# Designing a minibinder for an Ap4A hydrolase

The target is a diadenosine tetraphosphate (Ap4A) HIT family hydrolase from Rhodocyclaceae: MNEMTATPAMPAQSMAADCPLCVAPAEAPLWDDGFCRVIAVDDADHPGFCRVILNRHVREMSDLAEAEQMRLMRVVFAVEKVLRQCTDADKINLASFGNMVAHVHWHVIPRWRDDRRFPEAVWAAALRPTAPARKALTRERLRAAIINELGDDLREPRP

The starting design is a 63-residue minibinder: NRVDLENYRFLIEFPYEDESYGVFADKETGRGVSVFRVEYEDGEIVAYKVSDEEARDAYNRLI

The site includes the target's stretch from Ala17 to Pro25, where binder Leu11 rests against Asp18 and binder Ile12, Val23, Val33 and Tyr59 gather around Pro20. Binder Arg9, Arg31 and Gly32 hydrogen-bond to the backbone of this stretch. The binder's helix and last residue reach target Asp42, Arg51, Met100, Val101, His105 and His107.

All structures and binding outcomes here are computed rather than measured.

## 1. What happens when L11I and G32I are made together?

The variant ranks lower than the starting design, which remains the current lead. Binder Ile11 keeps the contact with target Asp18 and adds Cys19 and Pro20. However, Ile32 lacks the backbone hydrogen bond that glycine makes with target Ala24, and binder Val23 loses its packing against target Pro20. A branched side chain may suit the loop at 32 poorly, though the two changes cannot be separated.

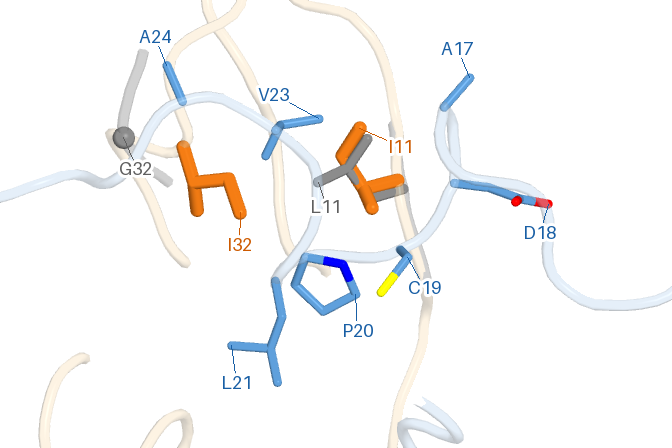
L11I and G32I near target Asp18, Pro20 and Ala24, with old side chains in gray, new ones in orange and target residues in blue. Dashes in these pictures mark polar contacts in a single prediction; the description keeps to bonds found in a majority of the models.

## 2. How does L11E fare?

Computed binding goes down sharply. Leu11, on the binder's first strand, lies against target Asp18, and with glutamate there no reliable bound arrangement emerges. Repulsion between the two acids and the loss of nonpolar surface are both plausible causes.

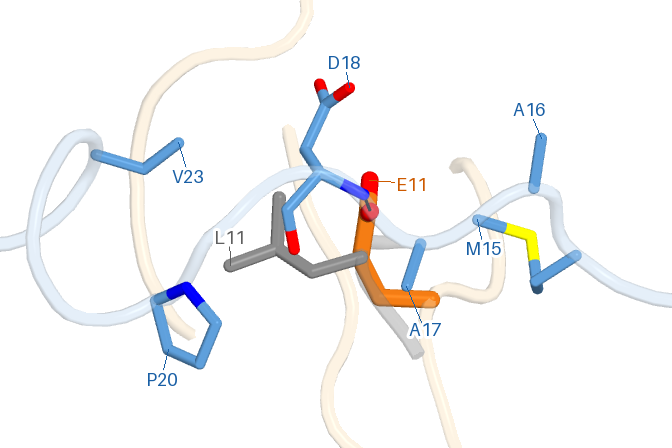
L11E with target Ala17, Asp18, Pro20 and Val23.

## 3. What do E13W and L62P do?

This pair scores below the current lead. Binder Glu13 only grazes target Met100, whereas Trp13 meets target Met10 and hydrogen-bonds to the backbone of Pro11. In the binder's helix, position 62 trades target Met100 and Val101 for Phe97 and Trp123, while binder Phe14 picks up Met100. Proline lacks the amide hydrogen that helices rely on, so it may distort the helix end.

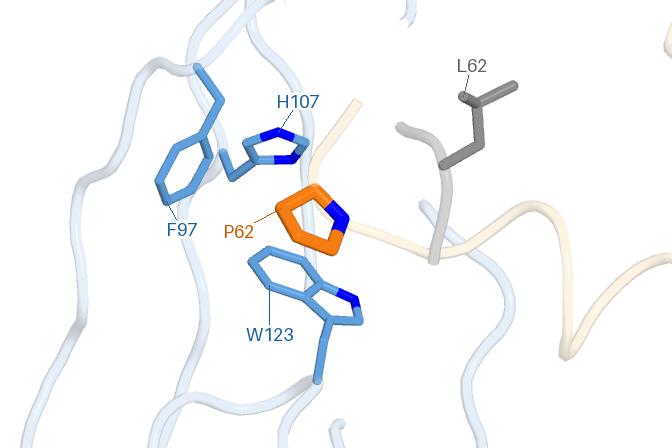
L62P with target Phe97, His107 and Trp123, the old binder laid onto the new pose.

## 4. What about R31Q with L62P?

The predicted effect is negative. Binder Gln31 loses arginine's hydrogen bond to the backbone of target Pro25. Pro62 gives up target Met100 and Val101 and only brushes Trp123, although binder Phe14 again meets Met100. Both proline variants rank lower, which casts suspicion on L62P without isolating it.

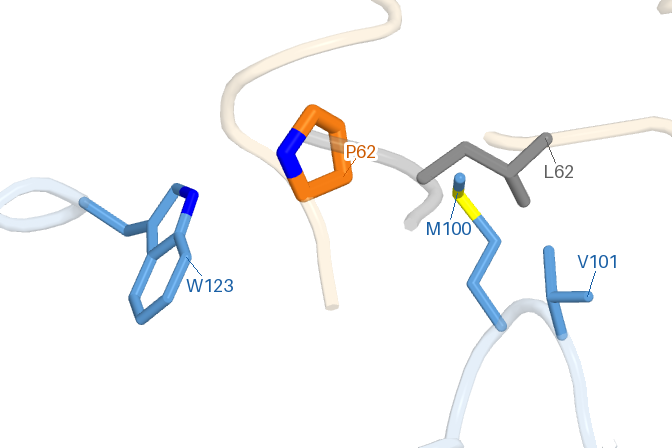
L62P beside target Met100, Val101 and Trp123.

## 5. Where do I12S and R56F leave the design?

They are predicted to be tolerated, ranking about level with the current lead, which stays. Binder Ser12 retains little of isoleucine's contact with target Pro20. In the helix, Phe56 exchanges a salt bridge with target Asp42 for packing against Val41 and Asp43. Binder Phe14 gains target Met100, and target Val101 passes from binder Leu62 to Tyr59, so gains may offset losses.

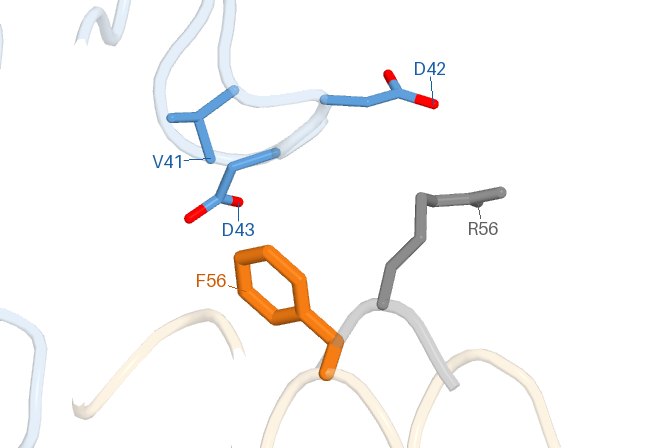
R56F with target Val41, Asp42 and Asp43.

## 6. What is the effect of A25L?

The variant ranks lower. Ala25, on the binder's second strand, lightly touches target Val23, and leucine makes only glancing contact with Val23 and Ala24. The extra bulk brings no firm packing, but the contacts do not explain the drop.

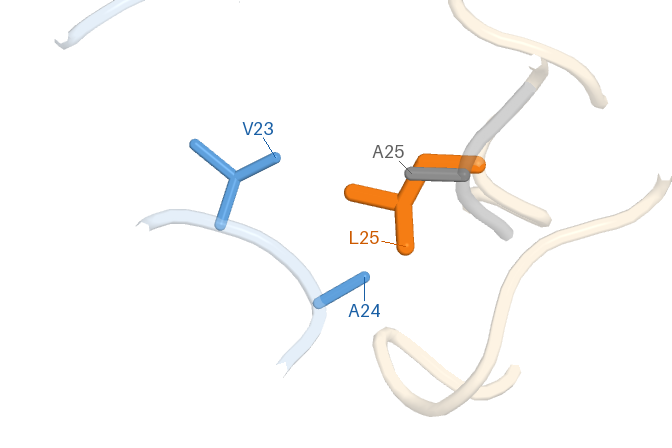
A25L near target Val23 and Ala24.

## 7. How do E13R and V23E compare with the current lead?

They score far below it. In the lead, binder Glu13 skims target Met100 and binder Val23 sits against target Pro20, but the variant cannot be placed on the target with confidence. A charge in the nonpolar cluster around Pro20 is a likely cause, though E13R may contribute.

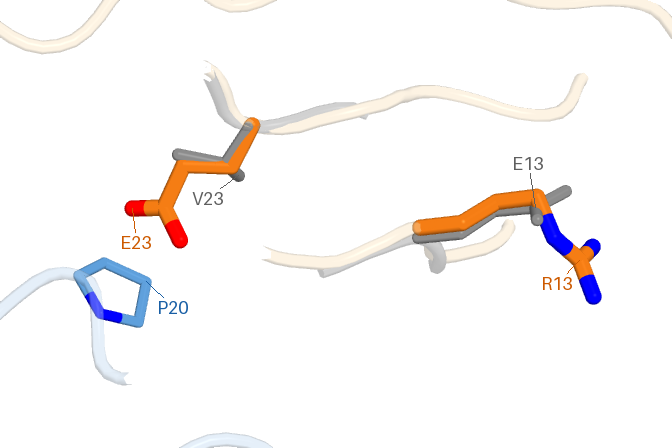
E13R and V23E with target Pro20, the variant laid onto the earlier design's pose.

## 8. What follows from L11Q and R56V?

Computed binding is essentially unchanged, and neither change is kept. Binder Gln11 still lies against target Asp18, adds Pro20, and hydrogen-bonds to the backbones of Ala17 and Cys19. Val56 touches target Asp42 without the salt bridge, and binder Arg31 gains packing against target Ala24. Glutamine resembles glutamate in shape, which suggests that charge is the difficulty with L11E.

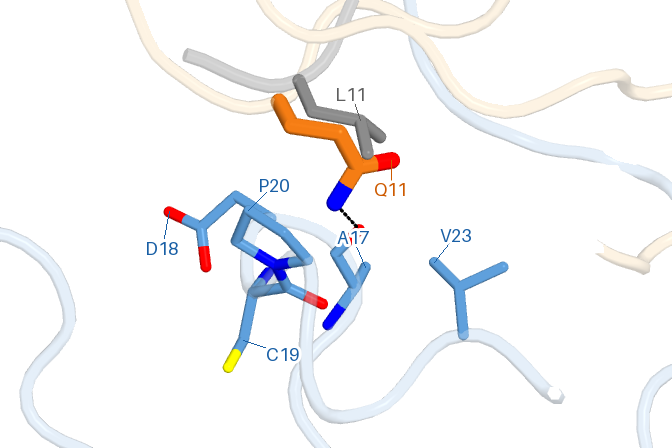
L11Q with target Ala17, Asp18, Cys19 and Pro20.

## 9. What happens with I12Y and E13R?

The combination is predicted to be damaging. Binder position 12 leaves target Pro20 for Met100, where tyrosine packs and hydrogen-bonds to the backbone. Binder Phe14 also meets Met100, while Arg13 loses glutamate's faint contact with it. Extra contact at Met100 may be a poor trade for Pro20, but either change could be responsible.

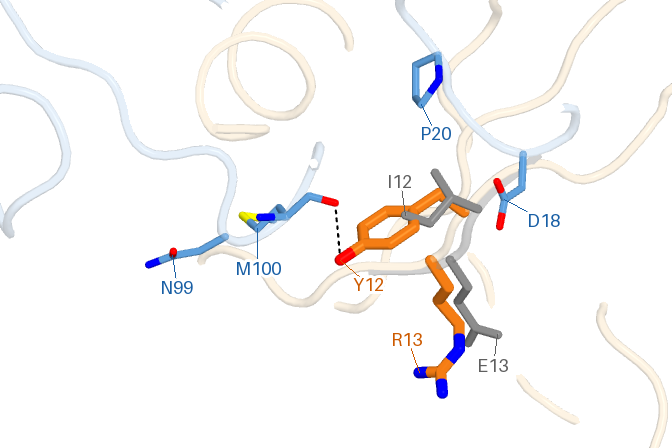
I12Y and E13R with target Asp18, Pro20, Asn99 and Met100.

## 10. How does the design respond to L11A?

It ranks far lower. Leucine's packing against target Asp18 gives way to a complex with no dependable placement. Alanine adds no charge, so binder position 11 appears to need a side chain long enough to cover this surface.

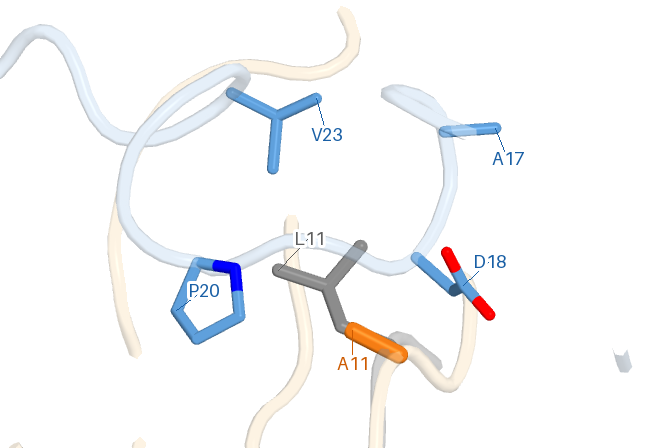
L11A with target Ala17, Asp18, Pro20 and Val23.

## 11. What does F10I do?

Computed binding goes up, and this variant becomes the current lead. Phe10, on the binder's first strand, has no lasting target contact, and isoleucine merely grazes target Asp18. So faint a contact hardly explains the gain, which may be indirect.

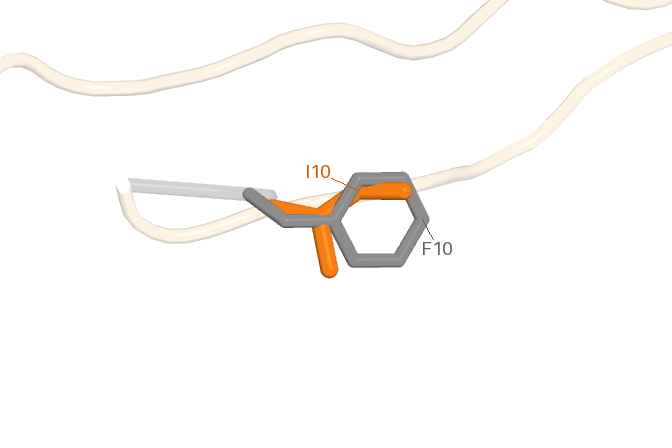
F10I, with no target residue close enough to be drawn.

## 12. How do Y59M and I63Y fare?

The variant scores far below the new lead, which carries F10I. Binder Met59 loses tyrosine's contact with target Pro20, and target Val23 shifts from binder Val33 to Leu11. Terminal Tyr63 keeps isoleucine's partners, target Leu21, Arg51, Val101 and His105, along with backbone hydrogen bonds to His105 and His107. The cost could come from uncovering Pro20, from crowding a ring into the terminal site, or both.

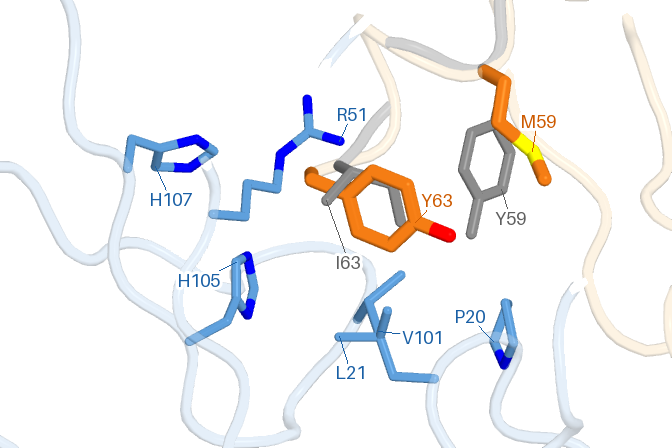
I63Y and Y59M with target Pro20, Leu21, Arg51, Val101, His105 and His107.

## 13. What comes of G32A with R61E?

The predicted effect is strongly negative. Binder Ala32 loses glycine's backbone hydrogen bond with target Ala24, although binder Leu11 gains target Val23. Helix position 61 skims target Trp123 both before and after. As with G32I, the loop may need a shape that glycine adopts most easily, but the charge reversal at 61 could also matter.

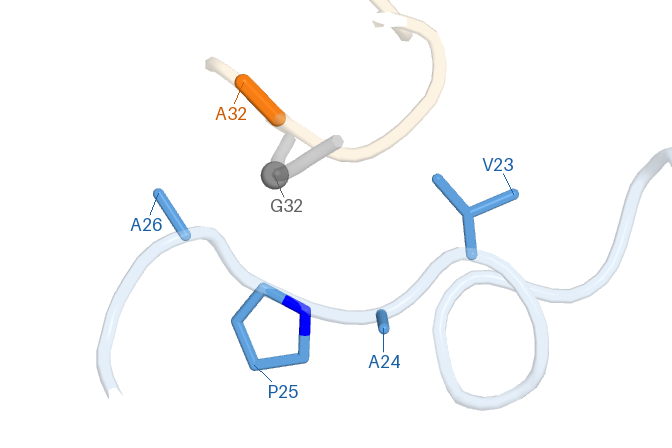
G32A beside target Val23, Ala24, Pro25 and Ala26.

## 14. Where does Y40E rank?

It ranks lower than the current lead. Neither residue at position 40, on the binder's third strand, holds a target contact. Even so, binder Gly32 loses its hydrogen bond with target Ala24, and binder Val33 comes away from target Val23. The change may act through the binder's own fold.

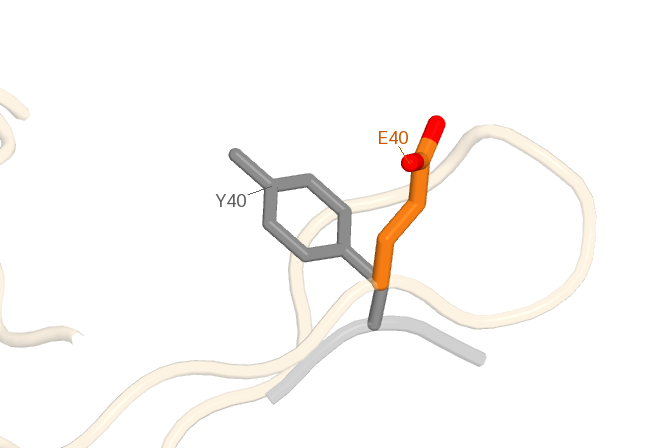
Y40E, with no target residue near enough to show.

## 15. What is the result of R31K and R61Q?

The pair scores about the same as the current lead and is not carried forward. Binder Lys31 replaces arginine's packing against target Ala24 and hydrogen bond to Pro25 with light touches along that loop. Gln61 settles against target Trp123, which arginine only brushes. These shifts may balance, or both may matter little.

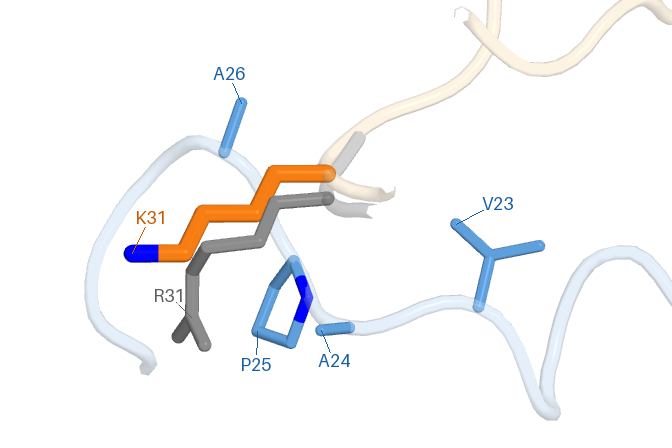
R31K with target Val23, Ala24, Pro25 and Ala26.

## 16. What happens with Y59W?

Computed binding goes down. Tryptophan lies against target Pro20 as tyrosine does, but binder Gly32 loses its bond with target Ala24. Binder Val33 moves from target Val23 to Ala24, while binder Leu11 picks up Val23. The larger ring may nudge neighbouring contacts out of place.

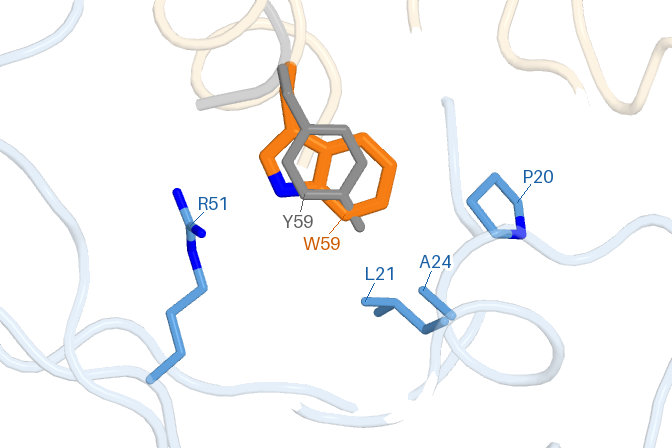
Y59W with target Pro20, Leu21, Ala24 and Arg51.

## 17. How does R2K affect the design?

It is predicted to be damaging. Position 2, near the binder's N terminus, stays positive and has no persistent target contact in either form. Binder Gly32 again loses its bond with target Ala24, and target Val23 passes from binder Val33 to Leu11. The contacts do not reveal how this mild change causes that shift.

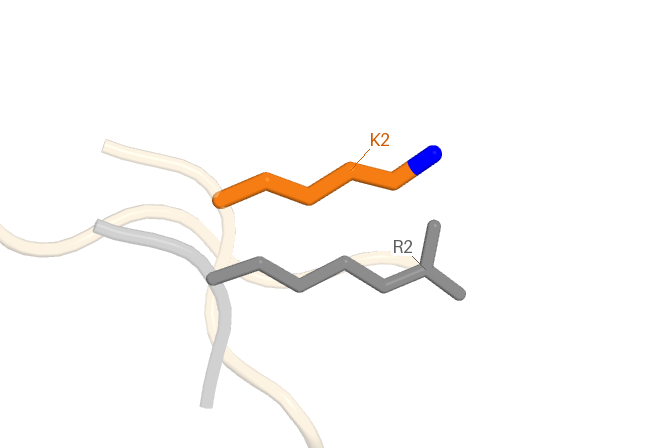
R2K, with no target residue close enough to appear.

## 18. What about S20M?

The variant scores below the current lead. Neither serine nor methionine engages the target from this spot on the binder's second strand. Once more, binder Leu11 gains target Val23 while binder Val33 loses it, and the bond from Gly32 to target Ala24 disappears. The effect is presumably indirect.

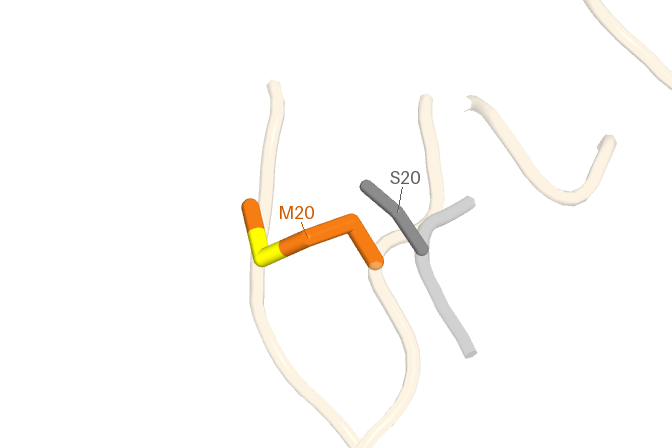
S20M, with no target residue within drawing range.

## 19. What do I10F and V23A do together?

The variant ranks higher and becomes the current lead. I10F restores the original phenylalanine, giving up a faint touch on target Asp18. Binder Ala23 only grazes target Pro20, where valine packs, and binder Ile12 loses target Met100. In exchange, binder Leu11 and Ala25 gain packing against target Val23, and binder Val33 against Pro20. The smaller side chain may let the surrounding sheet sit closer.

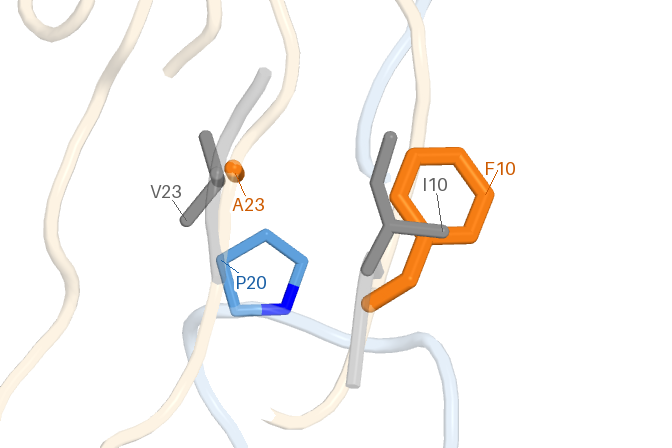
V23A and I10F with target Pro20.

## Which design ranks highest overall?

The best design is variant 19: NRVDLENYRFLIEFPYEDESYGAFADKETGRGVSVFRVEYEDGEIVAYKVSDEEARDAYNRLI

It scores far above the starting design. Because position 10 is phenylalanine again, V23A is the only difference between them and accounts for that predicted gain. The interface is modelled with confidence.

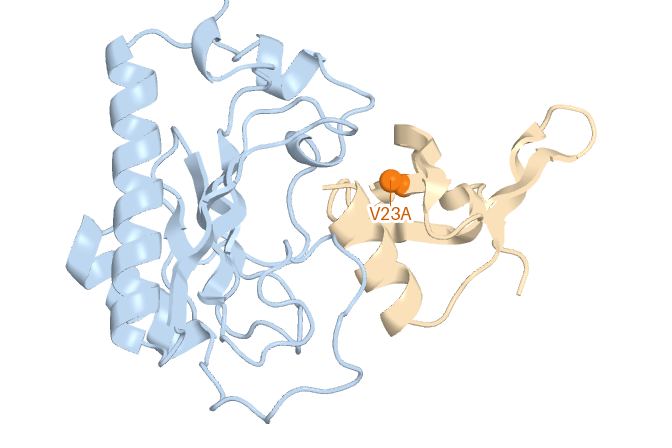
The whole final complex, with the target in pale blue, the binder in pale orange and the side chain changed by V23A as orange spheres.

## What does this target want from a binder?

The predictions favor a close, largely nonpolar fit around target Pro20 and Val23, supplied by binder Leu11, Ile12, Ala25 and Val33. Alanine is preferred to valine at binder position 23 and to leucine at 25. Position 11 appears to need a sizeable uncharged side chain, with glutamine tolerated in a paired change and alanine or glutamate strongly disfavored.

They also favor keeping binder Gly32, whose backbone bond with target Ala24 is missing in many lower-ranking variants, and tyrosine rather than tryptophan at 59. At the C terminus, the best design has aliphatic side chains: Leu62 against target Met100 and Val101, and Ile63 against Leu21, Arg51 and His105. Binder Arg9, Arg31, Arg56 and Asn60 add polar contacts, although 31 and 56 accept substitutes in some pairs, and 9 and 60 are untested.

On the weaker evidence of paired changes, the predictions argue against a negative charge at binder position 23, proline at 62 and an aromatic ring at 63. Positions away from the target also deserve care, since R2K, S20M and Y40E each lower computed binding.